The target is a peroxiredoxin from Chloroflexota.

Target sequence: MSAEVGQSAPELTAINNERQPVTLADLKGKTTVLVFFPGAFTGGCQEEACTFRDALAEYNDLGAQVYGVSVDSFFAQDAFIGANDLNFPFLSDYSRKTIEDYGIAVNDFAGMPGYTTSTRAVFVIDSEGTLRYKVAVAPTEQPDFDEIKNAVSQIK

Starting binder sequence: GLDYDSEPPTPEGFRRLWARYLEEQERRVGRPLTDEEVSDYLYEFMMELRRNSPELARVFEKNFI

Predicted complex (target, then binder):
């Protein structure tokens, strides 16, 4: 399955910090911003997460909910959230099913044998589950945050 | 146990230390690790680095993303 703008977004196969499965159906009814990042241990992921944290009220005012997604266990995600005072929820794609379905999985990430994770990507999914925007950038880059916010503003 | 002083504080040194750490864990369990296990072991590896070799921990945190 591929993640194509204008099509139904691929399924979400992830767990929240209460170990409950979260699917795309659970998120319908609101615009959703899925923020995929390679891992909780990196300066680039910290910078991106803090940018969304600082802008969260703006996204909420636009009727959007923000979720961070990474292959870290929810335990590691909770530590990352606490260390950076993050104010939006995270979903664990521990199995890697979601990053495979969204087409952003990278094997042997950064030359690290055995480490499969995502590149840096953001997907905007409308209240009915249709993909409205996507961006994937090199792990050492940041997405255009104004572009993402603009895409969200054009929905409802 | 890993010898944290065996590698320089460079991206290449970090990669080699991780490769040896991964290999050691795979020897202990007698099979390749699952993706889930790699996530858990990387977390533990980073926690160990922060305690025992902060320069190497900073290499990963600054240079890999």
């Amino acid at each position: 399955m591929s993640a194509e703008v204008g099509q139904s977004a691929p399924e979400l196969t992830a767990i929240n910090n209460e170990r409950q499965p979260v699917t795309l159906a659970d998120l319908k009814g609101k615009t959703t911003v899925l923020v995929f990042f390679p891992g909780a241990f990196t300066g680039g992921c910290q910078e991106e997460a803090c940018t969304f944290r600082d802008a969260l009220a703006e996204y909420n005012d636009l009727g959007a909910q923000v979720y961070g997604v990474s292959v870290d266990s929810f335990f590691a995600q909770d530590a990352f959230i606490g260390a950076n005072d993050l104010n939006f929820p995270f979903l664990s794609d521990y199995s890697r099913k979601t990053i495979e379905d969204y087409g952003i999985a990278v094997n042997d990430f950064a030359g690290m044998p055995g480490y499969t994770t995502s590149t840096r990507a953001v997907f905007v999914i409308d209240s009915e589950g249709t993909l409205r925007y996507k961006v994937a950038v090199a792990p050492t880059e940041q997405p255009d945050f104004d572009e993402i916010k603009n895409a969200v503003s054009q929905i409802k | 146990g890993l010898d944290y002083d065996s590698e320089p504080p460079t991206p290449e040194g970090f990669r080699r230390l991780w490769a040896r750490y991964l290999e050691e864990q795979e020897r202990r369990v007698g099979r390749p690790l699952t993706d889930e296990e790699v996530s858990d072991y990387l977390y533990e590896f980073m926690m160990e680095l922060r305690r025992n070799s902060p320069e190497l921990a900073r290499v990963f945190e600054k240079n890999f993303i």

All structures and effects on binding described here came from computational prediction, and none was measured in a laboratory.

The first round made the swaps E36Q/Y43H in the binder's second helix. E36 had packed against target Y94 and hydrogen-bonded to it through the backbone, while Y43 had rested on target F41 and A76. The result was a large predicted loss, and the variant could not be placed reliably on the target. A smaller, more polar histidine may have covered that greasy patch poorly, though either swap could have been responsible.

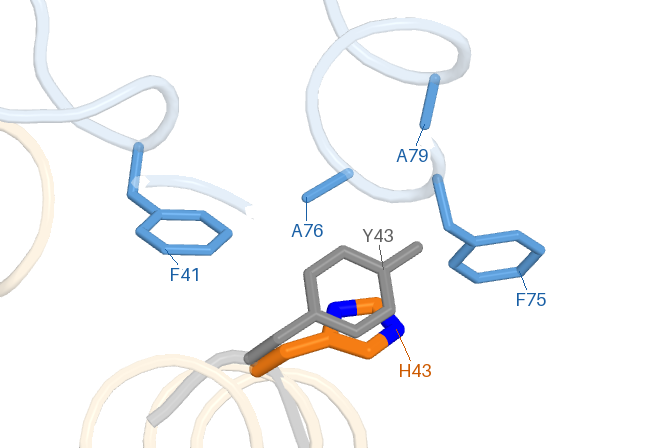
Y43H laid onto the earlier design's pose near target F41 and A76, with the old side chain gray, the new one orange and target residues blue. The close-ups each come from a single predicted structure, whose polar contacts are dashed; only those that persist from model to model count as bonds in the text.

Round two tried D35W/D40I on the same helix. D35 had lain against target R96 with a backbone hydrogen bond, and D40 had touched and hydrogen-bonded to target Y94. Computed binding went down sharply, leaving no trustworthy pose. Two hydrophobic side chains probably made poor substitutes for small acids beside these polar groups.

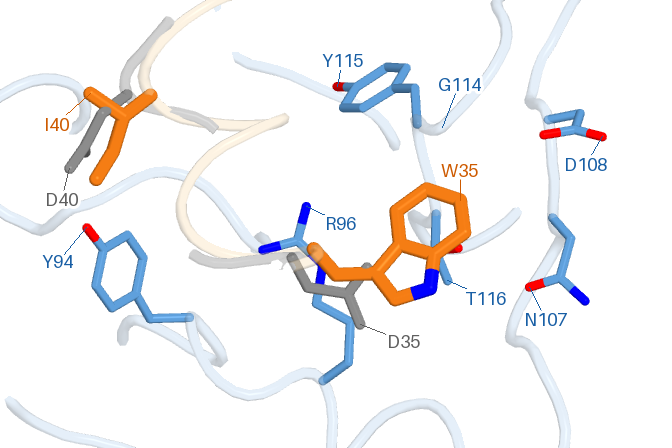
D35W/D40I laid onto the earlier design's pose, near target Y94 and R96.

Next came D40A/I65W, which replaced the same partner of target Y94 and the binder's last residue, previously nestled against target P38, T42, C45 and F109. The pair was predicted to be very damaging, and its placement was uncertain. Alanine cannot make a side-chain hydrogen bond, and tryptophan may have been too bulky for the isoleucine's space.

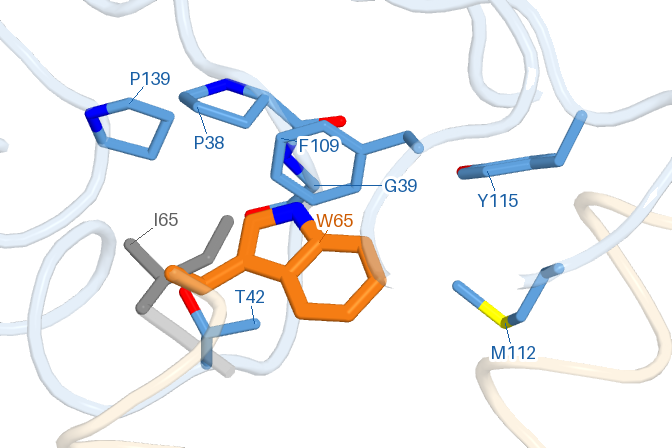
I65W with target P38, T42 and F109.

In round four, E36D/D40S shortened both binder residues that flanked target Y94. This variant came out far behind in the prediction, again without a dependable pose. Both replacements were polar, so polarity alone seemed insufficient here, and reach or charge may have mattered too.

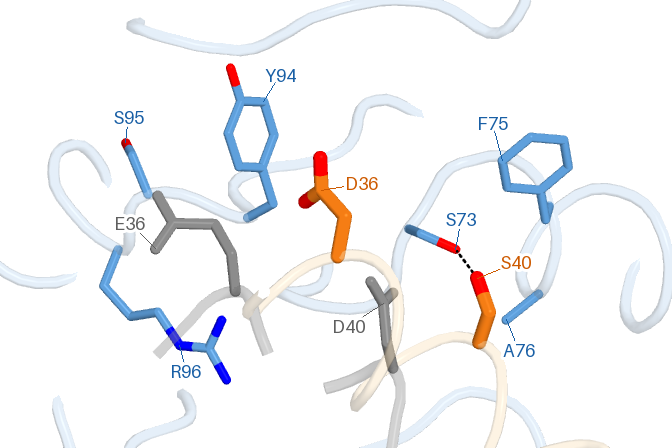
E36D/D40S with target S73, Y94 and R96.

Round five introduced R15Q/L42V. In the first helix, R15 had hydrogen-bonded to the backbone of target A110 and touched G111. In the second, L42 had packed against target F41, M112 and Y115. The swaps were predicted to strengthen binding, and the variant became the current lead. Both new residues kept their predecessors' contacts. Elsewhere, binder F60 shifted from target T42 and M112 toward F109, and binder E61 gained a hydrogen bond to the backbone of target G43. Smaller side chains may have let the helices settle differently, but neither swap could be credited alone.

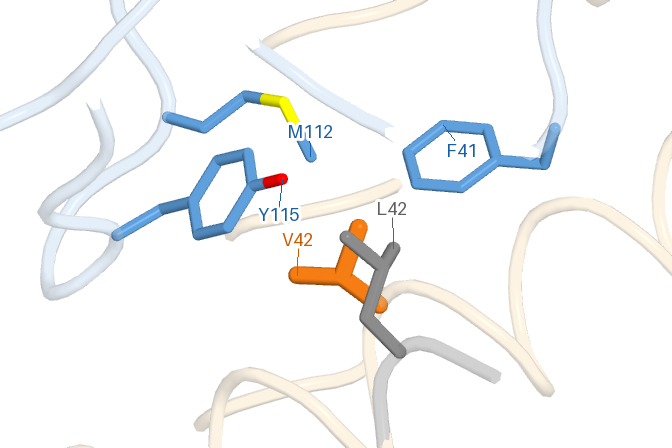
L42V with target F41, M112 and Y115.

E36I/R50F followed in round six. Besides E36 at target Y94, it replaced R50, which in the current lead hydrogen-bonded to the backbone of target F41. Computed binding stayed about level, so the swaps were not kept. I36 still packed on Y94 without the backbone bond, and F50 leaned on F41. Binder S39 and D40 lost contacts with Y94, while F60 regained target T42 and M112. New packing may have offset the lost polar interactions.

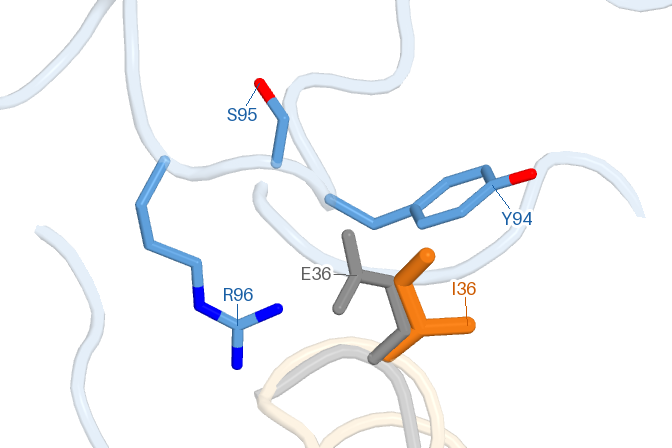
E36I with target Y94, S95 and R96.

Round seven changed the same partners of target Y94 and F41 with E36V/R50Y. These swaps were predicted to be tolerated, with no real gain, and the current lead stood. V36 packed against Y94, and Y50 preserved the hydrogen bond to the F41 backbone. Apparently position 36 did not strictly need an acid, at least with an aromatic residue at 50.

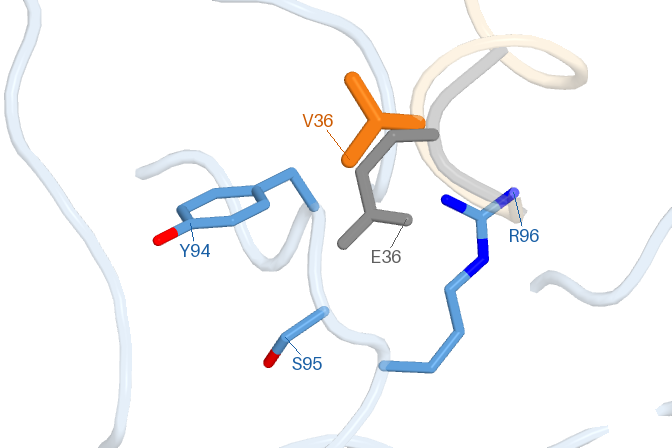
E36V with target Y94, S95 and R96.

In round eight, D35S/D40Q removed the binder's acids beside target R96 and Y94. The variant came out behind in the prediction. S35 kept the contacts with R96, but Q40 left Y94 to hydrogen-bond with target S73. Binder E36 lost its backbone bond to Y94, and binder S39 lost both its packing there and its bond to the backbone of target V71. This suggested a loosening of the whole polar cluster.

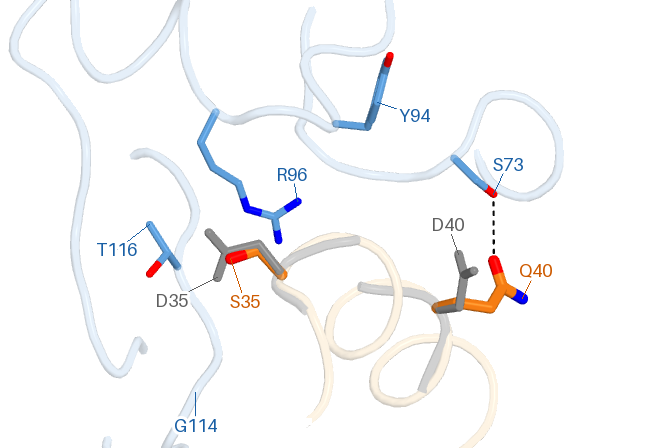
D35S/D40Q with target S73, Y94 and R96.

Round nine, E36K/V42L, reversed the charge next to target Y94 and restored leucine where valine had touched target F41, M112 and Y115. It was predicted to weaken binding greatly, and no reliable pose emerged. Since the starting design had accommodated leucine, lysine was the likelier cause, perhaps through repulsion from target R96.

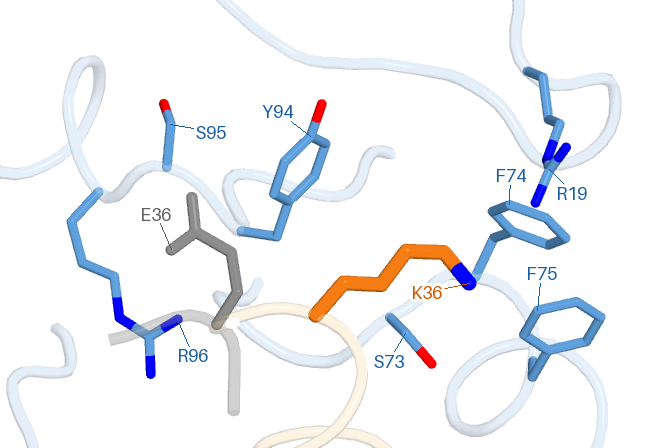
E36K with target R19, Y94 and R96.

The tenth round made R50M/F64A. R50 had bonded to the backbone of target F41, and F64, in the third helix, had packed on target A110. Computed binding went down. M50 found no lasting partner, and A64 only grazed target F109, A110, P139 and T140. Binder Y43 also lost target F41, and binder I65 lost a backbone bond to target R120. Removing the ring may have deprived the binder's tail of support, although the lost bond at 50 could have contributed.

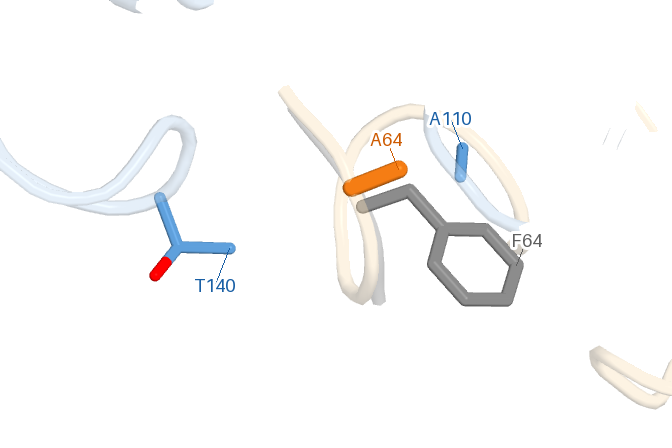
F64A with target A110 and T140.

Round eleven tested V42N/E61Y. V42 had sat among target F41, M112 and Y115, while E61 had touched target T42 and hydrogen-bonded to the backbone of G43. A large predicted loss followed, with the binder's position left in doubt. Burying a polar amide among hydrophobic groups is usually costly, and tyrosine may also have crowded the target loop.

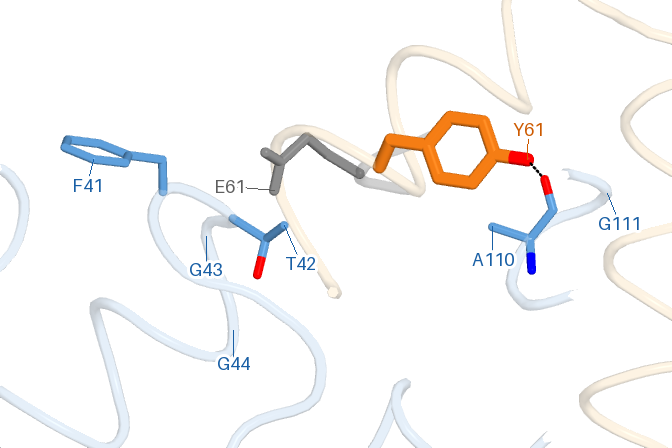
E61Y with target T42, G43 and G44.

In round twelve, E61D/I65V trimmed each residue by one carbon. E61 had contacted target T42 and G43, and I65 had packed on target P38, T42, C45 and F109 while its backbone bonded to R120. The pair was predicted to be advantageous and joined the current lead. D61 kept the bond to G43, V65 retained T42, F109 and R120, and binder F60 moved from F109 to T42. Shorter side chains may have fitted this corner more easily, though the contacts did not clearly explain the gain.

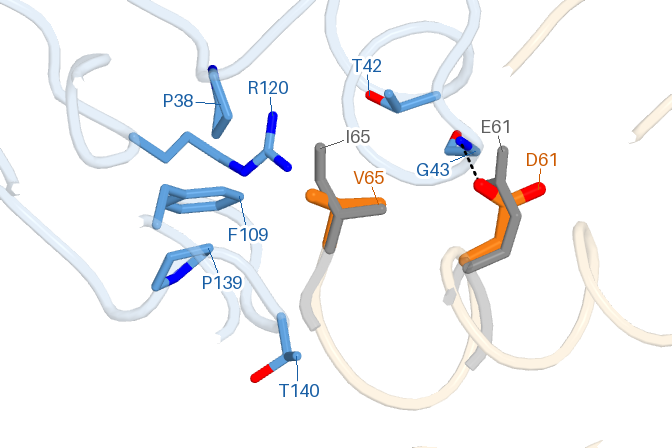
E61D/I65V with target T42, G43, F109 and R120.

Round thirteen brought F14Y/V65R. F14, in the first helix, had packed on target M112, and V65 had rested on target T42 and F109. The swaps were predicted to weaken binding. Y14 kept M112 and added a hydrogen bond to the backbone of target A110. R65 made backbone bonds with target T42 and R120, touched G44 and formed a salt bridge with E47, but gave up the valine's packing. The new polar interactions perhaps failed to repay the cost of stripping water from those groups.

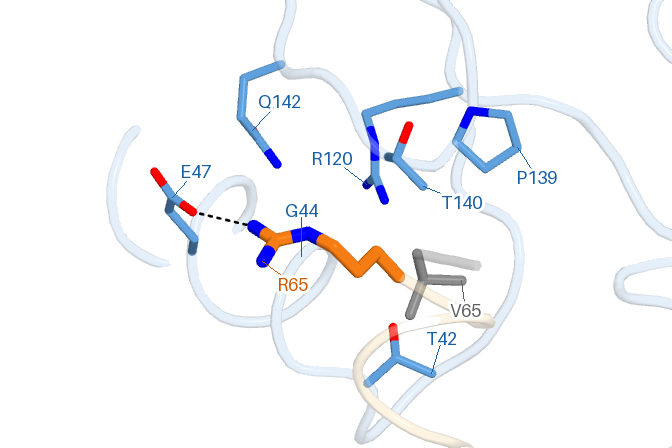
V65R with target T42, G44, E47 and R120.

F14H/A19P, in round fourteen, altered the ring on target M112 and an alanine that had just brushed target P113. Computed binding fell steeply. H14 still touched M112 and bonded to the A110 backbone, while P19 made no persistent contact. Binder L22, D35 and S39 lost their packing on target P113, R96 and Y94, respectively. Proline lacks the backbone hydrogen a helix needs, so distortion of the first helix was plausible, alongside any cost of the more polar ring.

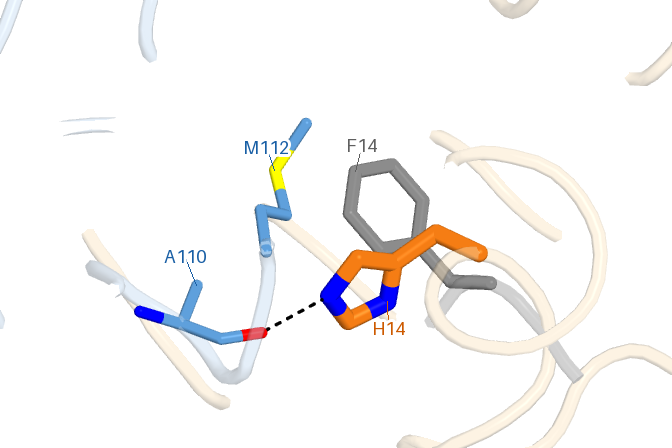
F14H with target A110 and M112.

Round fifteen combined R50I/A57Y. R50 had supplied the hydrogen bond to the backbone of target F41, whereas A57, in the third helix, had had no regular partner. The variant came out ahead in the prediction and became the current lead. I50 stayed off the target, and Y57 took over the bond to F41. Binder M46 gained packing on target M112, and binder F60 on F109 and A110. A relatively rigid tyrosine may have delivered that bond at less cost than a flexible arginine.

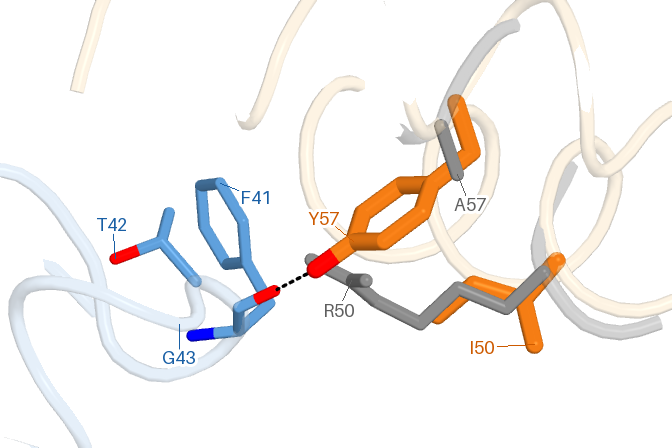
R50I/A57Y with target F41, T42 and G43.

Round sixteen made V29T/Y57A, changing a first-helix valine with no steady hold on the target and the tyrosine bonded to target F41. The outcome was a predicted loss. Neither new residue engaged the target, and binder M46 lost M112, although binder M47 picked up F41. With isoleucine at 50, neither position could now bond to the F41 backbone. That pointed to a useful role for Y57, though an effect of T29 on the fold could not be excluded.

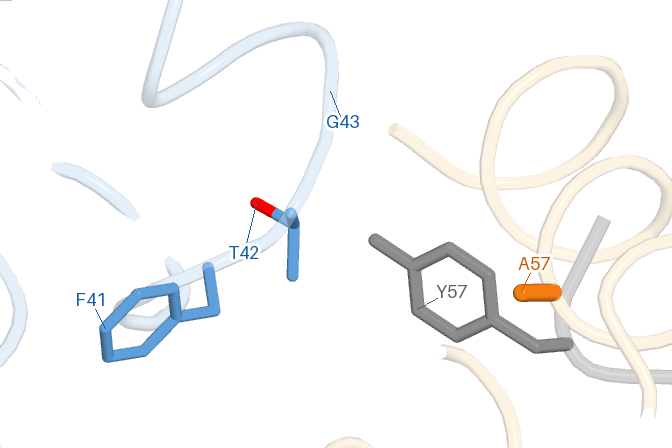
Y57A with target F41, T42 and G43.

In round seventeen, E36D/D40Q again replaced the acids that packed against and bonded to target Y94. The pair came out behind in the prediction. D36 kept only the packing, Q40 had no stable contact, and binder S39 no longer packed on Y94. Every variant that replaced D40 had fared worse, suggesting that aspartate suited this spot. Each carried a second swap, however, and round six had lost D40's contacts without a net penalty.

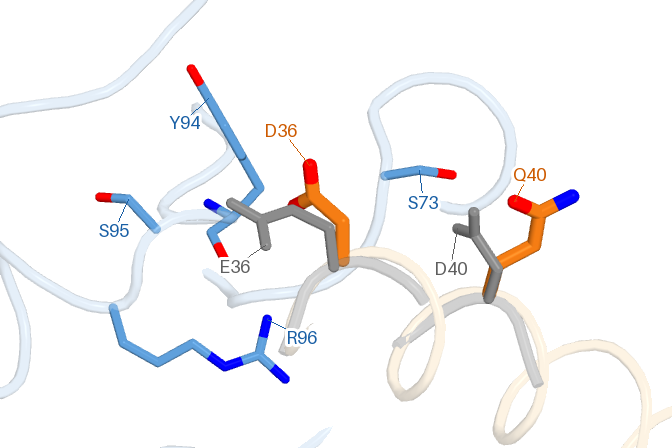
E36D/D40Q with target S73, Y94 and R96.

Round eighteen applied F14E/A19S to the residues that packed on target M112 and skimmed P113. It was predicted to be highly damaging. E14 lost hold of the target, while S19 still only skimmed P113. Binder L22, V42 and M46 lost packing on target P113, F41 and M112, respectively, despite new contacts elsewhere. A charge in place of the ring probably disrupted the hydrophobic cluster around M112.

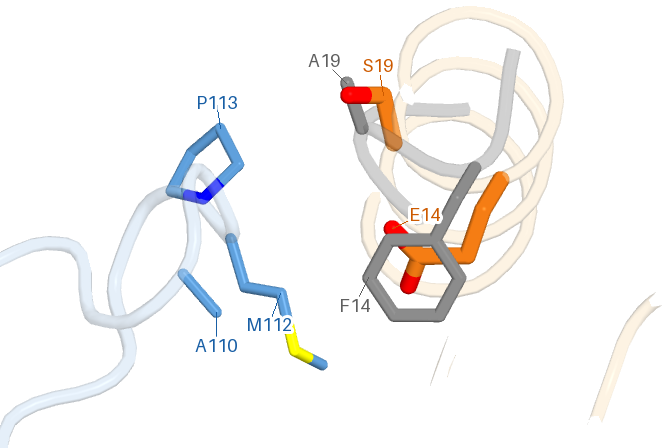
F14E/A19S with target A110, M112 and P113.

The best design overall came from round fifteen and carried R15Q/L42V/R50I/A57Y/E61D/I65V. It was predicted to bind far better than the starting design, with a confidently modelled interface.

Final binder sequence: GLDYDSEPPTPEGFQRLWARYLEEQERRVGRPLTDEEVSDYVYEFMMELIRNSPELYRVFDKNFV

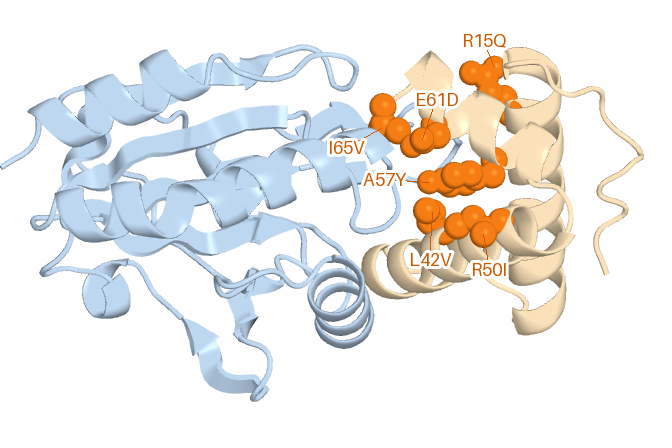
The final complex, with the target pale blue, the binder pale orange and side chains that differ from the start shown as orange spheres.

For this target, the predictions favored a hydrophobic center around its F41, M112 and P113, covered by binder F14, W18, L22, V42, M46 and F60. Of these, only 14 and 42 were varied, and the best design had phenylalanine and valine there. Binder Y43 on target A76, F64 on A110 and a compact V65 against P38, T42 and F109 extended that surface.

Around it, the predictions favored hydrogen bonds to the target's loop backbones, from binder Q15 to A110, Y57 to F41 and D61 to G43. Target Y94 and R96 were best met by binder D35, E36, S39 and D40, although position 36 also tolerated valine or isoleucine.

The changes to avoid, according to the predictions, were more polar residues at binder positions 14 and 42, histidine at 43, lysine at 36, proline in the first helix, bulky residues at 35, 61 or 65, and the loss of D40, Y57 or F64. Because the swaps came in pairs, each of these preferences remained an inference.